The target is the allosteric (dimerisation) domain-containing protein of 2-isopropylmalate synthase LeuA, from Mycobacteriaceae.

Target sequence: MPYLASTTPPPSTLVDAALPRGLRDRTAGMSWEAVLAAHGPTVGPLRLSGWKSSEPRHQGRRPWLGHRKFQATLAIGDLICNASVAAGGPVAALTEMLYEHGFPVEMLEFHQRDAGTQTVTFVHGSNGLRDEWAVGWDSDATQSALRAVVACANRVCA

Starting minibinder sequence: MIKKLKKKLKKHFDSPFSEGDMLFFYDRKNKVSVEIYPDGTIKAAAKTEKLEKLLEKLIEEAMK

Predicted structure:
Amino acid sequence: MPYLASTTPPPSTLVDAALPRGLRDRTAGMSWEAVLAAHGPTVGPLRLSGWKSSEPRHQGRRPWLGHRKFQATLAIGDLICNASVAAGGPVAALTEMLYEHGFPVEMLEFHQRDAGTQTVTFVHGSNGLRDEWAVGWDSDATQSALRAVVACANRVCA
Amino acid sequence: MIKKLKKKLKKHFDSPFSEGDMLFFYDRKNKVSVEIYPDGTIKAAAKTEKLEKLLEKLIEEAMK
Repeated sequence: MPYLASTTPPPSTLVDAALPRGLRDRTAGMSWEAVLAAHGPTVGPLRLSGWKSSEPRHQGRRPWLGHRKFQATLAIGDLICNASVAAGGPVAALTEMLYEHGFPVEMLEFHQRDAGTQTVTFVHGSNGLRDEWAVGWDSDATQSALRAVVACANRVCA
Repeated sequence: MIKKLKKKLKKHFDSPFSEGDMLFFYDRKNKVSVEIYPDGTIKAAAKTEKLEKLLEKLIEEAMK
């Protein structure tokens, strides 16, 4: 089932004024639907599923500080890989998983906007040779960010 | 806070920072990461206790 790609896209009235300048410049004259088709979650060699995180052990320090265990299933073409990393947050975890599996992407810009019941994430990423913009969305802010990063990695590394 | 934190982190790490309204910083060599979401949620970690204490100090100083 296309769970990772089946989230209802956000309406244009909630996000048009919020496009980051770099993305707006590259998509001048495109409809919102065309932007989503060109820069949104698309079929590519890299797909992400089975995302899990564990709560960190409480240490009485700052709740925002410390490692968590993150697990995911990465599909790379026909290969299925289980990934597990310790990281401070989900974006760091995914970035490390991607690097270890041949998708090194440095995030140059990260933007997150409310779009009604959804969160829209825009990322600008680079592998040192190419730079690409990507868009992801979900009702959950973390999933929104993860979808954008995966879309960016697919575009940058294509 | 994000602007102050970027300045402080640049003194200790060479890794680049994301621009925009969400901070993502990841220094892969030292496994130092900071994620700051638009709602102010912070998620951060470092590989060693020494780096973790440094990171905690820098974030707290930037919050002032």

All structures and binding effects described here are predicted by computation, not measured in a laboratory.

What does p.Glu35Met/p.Pro38Lys do to the starting binder? The design ranks lower. In the binder's second strand, Glu35 hydrogen-bonds to the backbone of target Val91 and Ala92, which methionine's side chain cannot do, and Met35 makes no lasting contact. Loop residue 38 also loosens against target Gln112.

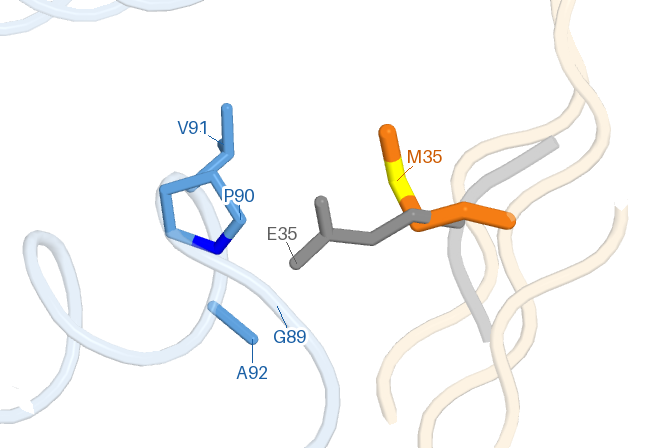
Binder p.Glu35Met beside target Gly89 to Ala92, with the old side chain gray, the new one orange and the target blue. The close-ups each come from a single predicted structure, whose polar contacts are dashed; some don't hold up in repeat predictions, and the text doesn't count them.

How does p.Phe17Trp/p.Ile42Leu/p.Lys53Glu fare? It ranks far lower, and the binder docks differently. Its Trp17 reaches target Met107 and Phe110, but Leu42, in the third strand, loses isoleucine's contact with target Trp64. Helix position 53 stays out of contact.

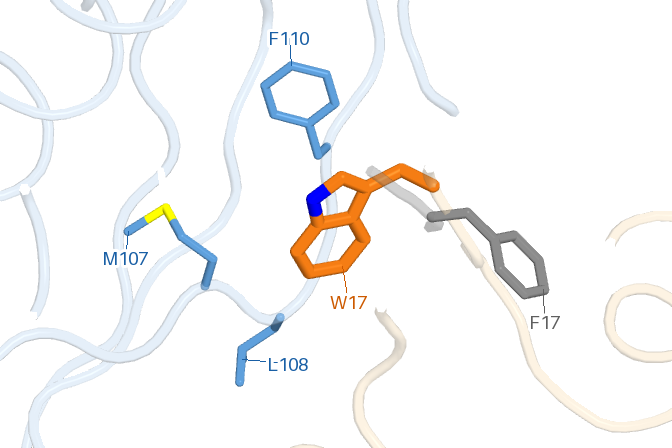
Binder p.Phe17Trp near target Met107, Leu108 and Phe110, with the parent overlaid on the new pose.

What comes of p.Glu19Asp/p.Phe24Leu/p.Arg28Glu/p.Glu56Asp? This design falls far below the parent sequence. Binder Asp19 loses a backbone hydrogen bond to target Leu108, and the smaller Leu24 no longer reaches target Ala92 or Met107. Reversing the charge at binder position 28 removes a salt bridge to target Glu96, while Asp56 keeps target Arg62 but releases Trp64 and Leu65. Any of these losses could contribute.

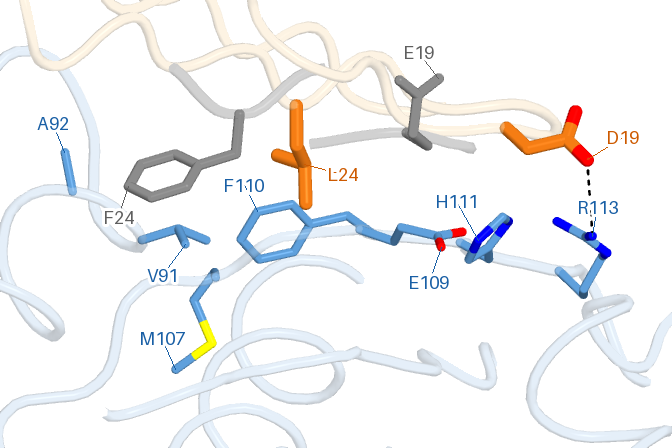
Binder p.Phe24Leu/p.Glu19Asp with target residues including Val91, Met107 and Phe110.

Where does p.Phe24Gln/p.Arg28Phe place? It ranks lower. In the binder's first strand, Phe24 lies against target Val91, Ala92, Met107 and Phe110, a nonpolar patch that glutamine only partly covers. Binder Phe28 still touches target Tyr99 but cannot form arginine's salt bridge to Glu96.

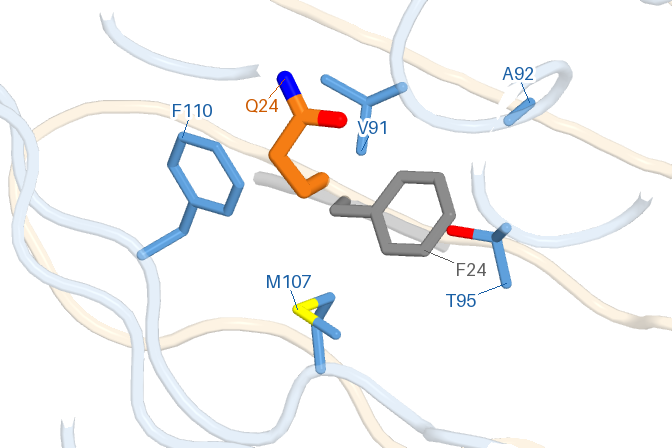
Binder p.Phe24Gln amid target Val91, Ala92, Thr95, Met107 and Phe110.

And p.Phe17Arg/p.Arg28Ile/p.Pro38Ser/p.Glu56Leu? It ranks about level with the parent sequence, which is retained. Binder positions 28 and 56 lose their salt bridges, and Arg17 only grazes the target. Meanwhile, binder Ser38 hydrogen-bonds to target Gln112, and Tyr37 settles against target Ala141, Thr142 and Ala145. These gains may offset the losses, so neither salt bridge looks indispensable.

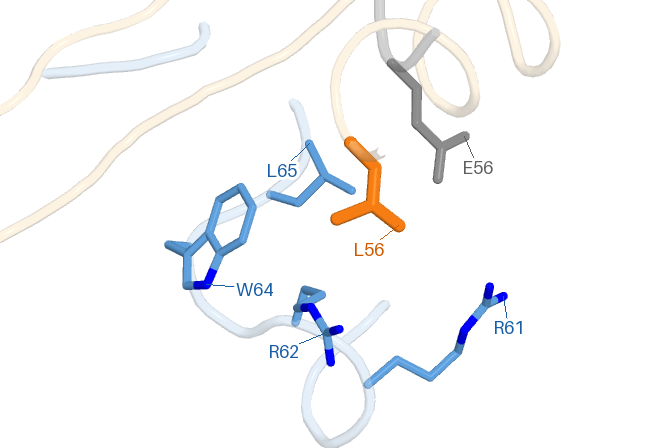
Binder p.Glu56Leu beside target Arg61, Arg62, Trp64 and Leu65.

What happens with p.Glu19Asp/p.Glu35Ser/p.Ile42Val? The design ranks far lower, with a shifted pose. All the new side chains are shorter, and none holds a steady contact. The binder thus loses attachments to target Leu108 and Phe110, to Val91 and Ala92, and to Trp64, and its Asp21 also lets go of target Phe110 to Gln112.

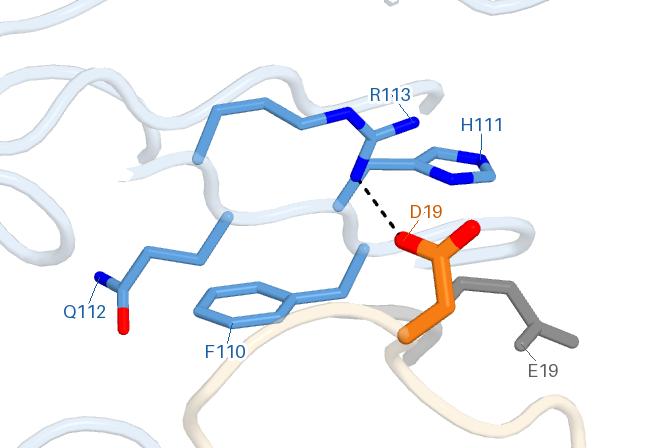
Binder p.Glu19Asp near target Phe110 to Arg113, with the parent overlaid on the new pose.

How does p.Glu19Ile/p.Phe24Met compare? It ranks below the parent sequence. Binder Ile19 trades its backbone bond with target Leu108 for a bond to His111, and nearby Asp21 loses its hydrogen bonds along that strand. Binder Met24 misses target Ala92 and Met107, suggesting that a flexible nonpolar chain fills this patch less well than a phenyl ring.

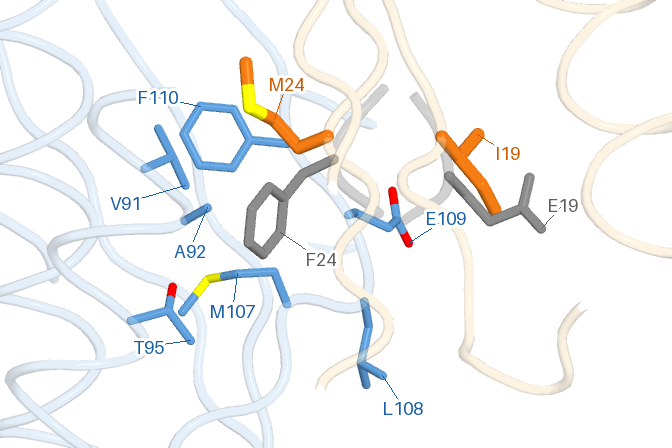
Binder p.Glu19Ile/p.Phe24Met with target Val91, Ala92, Thr95 and Met107 to Phe110.

What is the effect of p.Gly20Ile/p.Glu35Arg/p.Glu60Gln? The design ranks far lower, and no reliable bound arrangement emerges, so explanations are tentative. Arginine is poorly suited to replace binder Glu35 as an acceptor for target backbone amides. Isoleucine may strain the binder's loop at position 20, and Gln60 lacks the charge that paired with target Arg62.

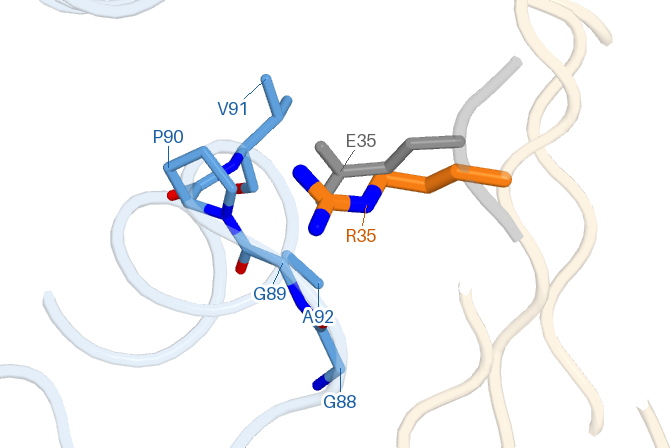
Binder p.Glu35Arg near target Gly88 to Ala92, with the variant overlaid on the parent's pose.

What about p.His12Asn/p.Ser18Thr? This design ranks higher and becomes the parent sequence. In the binder's loop, Ser18 touches only target Glu109, whereas threonine, with its extra methyl group, lies along Met107 to Phe110. Binder helix position 12 has no steady contact either way, making Thr18 the likelier cause, though it is not tested alone.

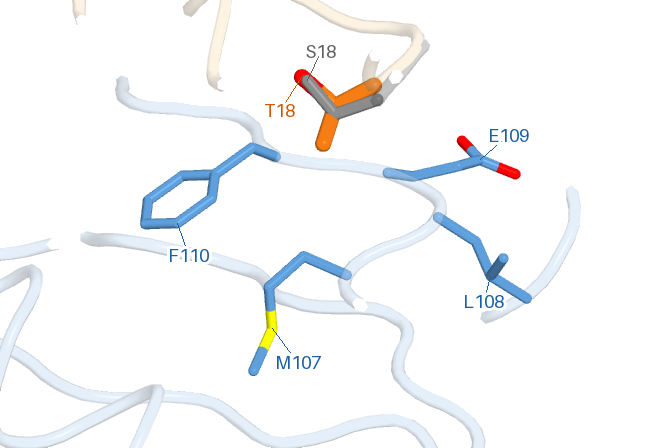
Binder p.Ser18Thr beside target Met107 to Phe110.

How does the new parent sequence respond to p.Lys43Glu/p.Ala45Glu? The result ranks far lower. In the binder's third strand, Glu43 gains a salt bridge to target Arg68, and Glu45 touches Gly66, His67, Ala87 and Gly88. Elsewhere, binder Pro16 leaves target Glu106 and Lys31 loses its salt bridge to Glu96. The contacts do not clearly explain so large a drop, though confining a carboxylate at position 45 may be costly.

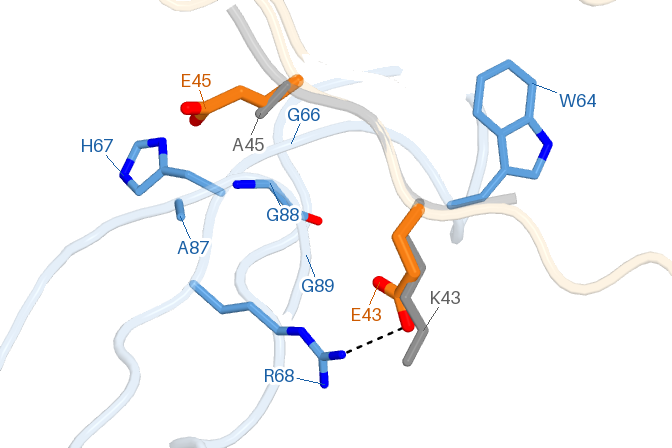
Binder p.Lys43Glu/p.Ala45Glu with target residues including His67, Arg68 and Gly88.

What follows from p.Glu19Asp/p.Glu60Pro? The design ranks far lower and adopts another pose. Binder Asp19 leaves the target strand and bonds to the backbone of Val91 and Ala92, the site binder Glu35 occupied. Pro60 loses the salt bridge to target Arg62 and may distort the binder's second helix.

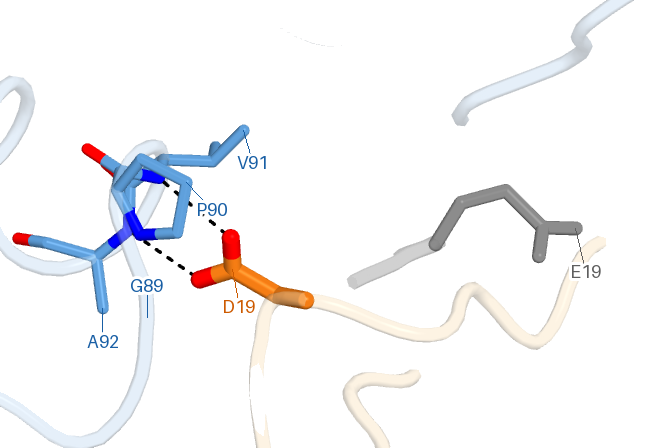
Binder p.Glu19Asp by target Gly89 to Ala92, with the parent overlaid on the new pose.

Where does p.Phe24Trp/p.Lys31Arg/p.Tyr37Met land? It ranks far beneath the parent sequence. Binder Trp24 gains target Thr95 but loses Ala92, and Tyr26 loses its packing against Thr95, perhaps crowded by the larger ring. Binder Arg31 preserves the salt bridge to target Glu96, while Met37 makes even less contact than the lightly engaged tyrosine.

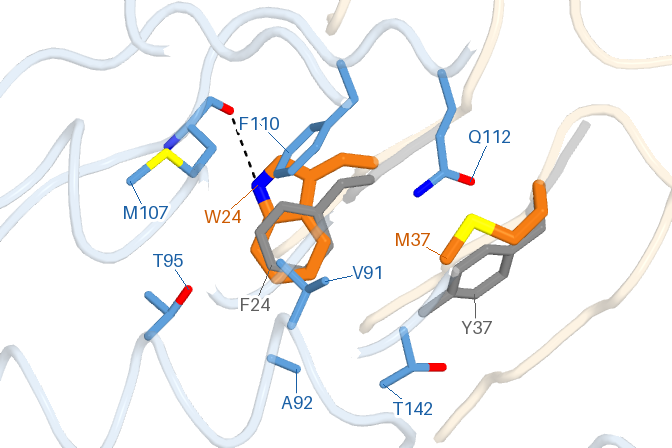
Binder p.Phe24Trp/p.Tyr37Met with target residues including Val91, Thr95, Phe110 and Gln112.

How does p.Met22Phe/p.Ala45Ile/p.Glu49Gln/p.Glu52Gln turn out? It ranks far lower, with no dependable placement on the target. In the parent sequence, Met22 lies against target Phe110 and Gln112, and Ala45 against His67, so bulkier replacements may not fit. The glutamines remove charge from the binder's second helix, where Glu52 touched target Leu65. No single cause can be assigned.

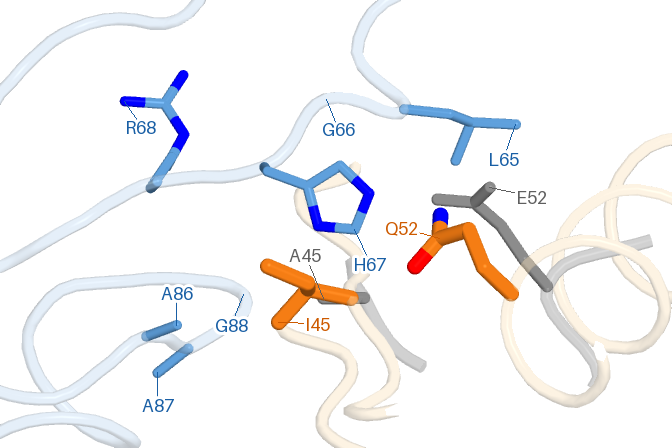
Binder p.Ala45Ile/p.Glu52Gln near target Leu65 to Arg68 and Ala86 to Gly88.

What does p.Gly20Trp/p.Leu55Met/p.Ile59Val/p.Glu60Asp bring? This design ranks far lower. Binder Trp20 reaches target Pro20 and His111, but binder residues 19 and 22 lose their backbone bonds to target Phe110, suggesting that the loop is displaced. In the binder's helix, Met55 remains peripheral, Val59 still meets target Trp64, and Asp60 still pairs with Arg62.

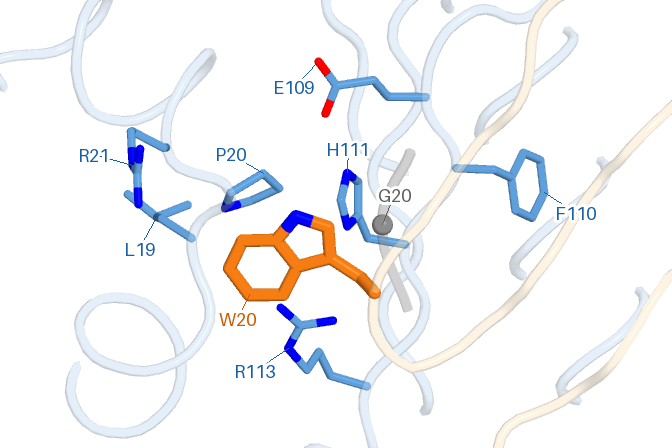
Binder p.Gly20Trp with target residues including Pro20, Phe110 and His111.

And what of p.Tyr26Lys/p.Tyr37Trp/p.Ala45Gly? It ranks higher, and these substitutions carry forward. Binder Lys26 replaces tyrosine's hydrogen bond to target Glu96 with a salt bridge, bonds to Thr95 and rests against Ala92. The broader ring of binder Trp37 packs against target Val91, Thr142 and Ala145, where tyrosine made only glancing contact. Gly45 hardly touches the target and may simply leave room. Their individual shares are unresolved.

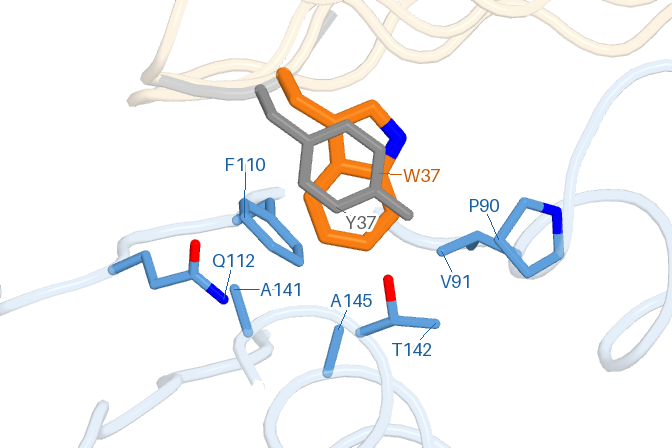
Binder p.Tyr37Trp with target residues including Val91, Thr142 and Ala145.

How does p.Ile2Lys/p.Glu19Leu/p.Ile36Val/p.Lys43Phe fare on that background? The design ranks higher and takes over as the parent sequence. Binder Phe43 lies against target Arg68, Gly89 and Pro90, where lysine had only a slight hold; an aromatic face plausibly suits both arginine and proline. Binder Leu19 keeps the backbone bonds to target Leu108 and Phe110 and adds contact with Glu109. Positions 2 and 36 stay clear of the target, though indirect effects are possible.

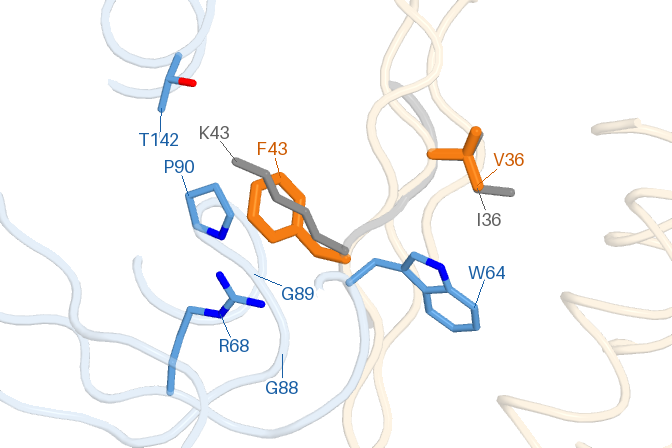
Binder p.Ile36Val/p.Lys43Phe with target residues including Arg68, Gly89 and Pro90.

What results from p.Asp21Leu/p.Pro38Tyr/p.Glu52Lys/p.Ile59Phe? It ranks far lower, and its position on the target is uncertain. Leucine cannot reproduce binder Asp21's salt bridge to target Arg113 or its side-chain bond to the Gln112 backbone, a plausible cause. Larger rings at binder positions 38 and 59 might also crowd target Phe110 and Trp64, while position 52 had little contact to lose.

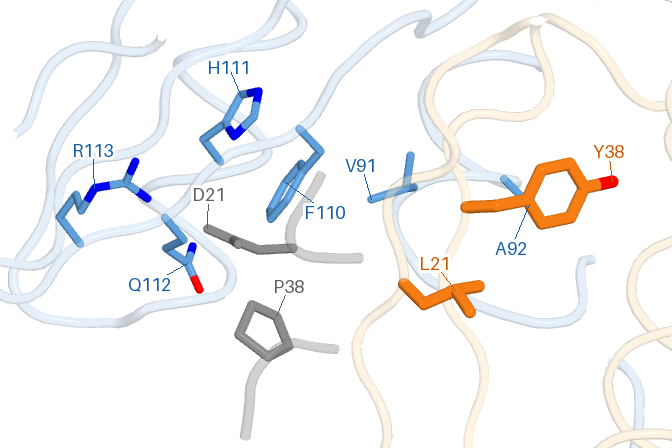
Binder p.Asp21Leu/p.Pro38Tyr near target Val91, Ala92 and Phe110 to Arg113, with the variant overlaid on the parent's pose.

What does p.Lys26Tyr/p.Gly45Asp do? The design ranks far below the parent sequence. Binder Tyr26 keeps only a hydrogen bond to target Glu96. Binder Asp45 bonds to the backbone of target His67, but Lys31 and Ala46 lose their own bonds to that residue. Because earlier parents accommodate Tyr26, crowding by Asp45 is a reasonable suspect, although both changes may matter.

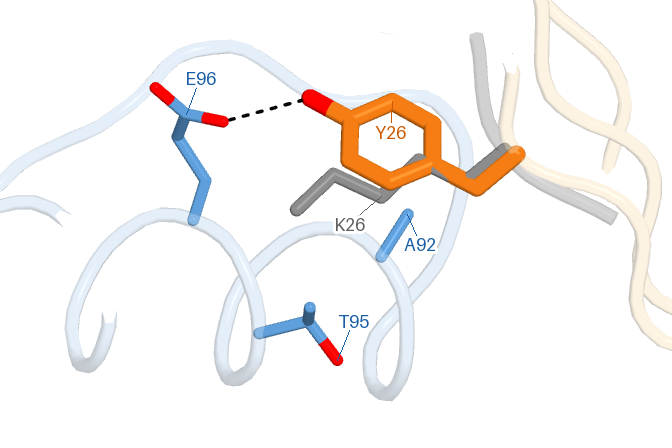
Binder p.Lys26Tyr beside target Ala92, Thr95 and Glu96.

The best design overall carries p.Ile2Lys/p.His12Asn/p.Ser18Thr/p.Glu19Leu/p.Tyr26Lys/p.Ile36Val/p.Tyr37Trp/p.Lys43Phe/p.Ala45Gly. It ranks far higher than the starting binder, and its interface is predicted with confidence.

Its sequence is: MKKKLKKKLKKNFDSPFTLGDMLFFKDRKNKVSVEVWPDGTIFAGAKTEKLEKLLEKLIEEAMK

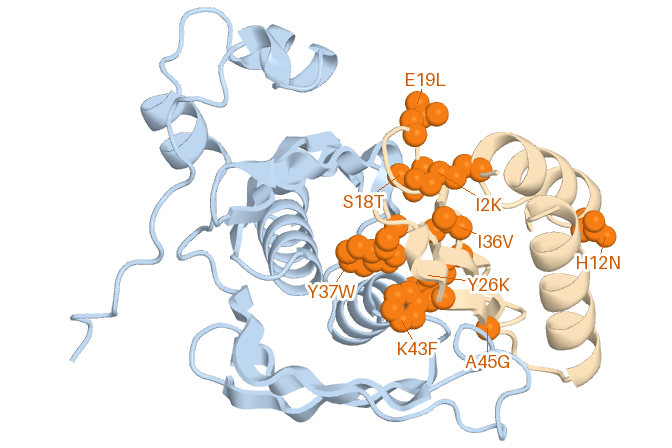
The whole final complex, with the target pale blue, the binder pale orange and side chains that differ from the start as orange spheres.

What, then, does this target want from a binder? The predictions favor backbone pairing at two sites: binder residues 19 and 21 with target Leu108 and Phe110, and binder Ala44 with target Trp64 and Gly66. Along the binder's loop, they favor Thr18 and Leu19 for packing, glycine at 20, and Asp21 facing target Arg113.

Around the target helix that begins at Pro90, they favor binder Phe24 on the nonpolar patch, Glu35 accepting backbone hydrogen bonds, aromatic Trp37 and Phe43, and positively charged Lys26 and Arg28 near target Glu96. Binder Ile42 and Ile59 cover target Trp64, with acidic residues at 56 and 60 beside Arg62, though the charges at 28 and 56 appear negotiable.

The predictions disfavor aspartate at binder position 19, bulk at 20, anything larger than alanine at 45, and every tested replacement of Phe24, Glu35 or Ile42. Since substitutions always come in groups, these preferences are inferences. Added contacts appear most useful when they leave the existing backbone pairing largely intact.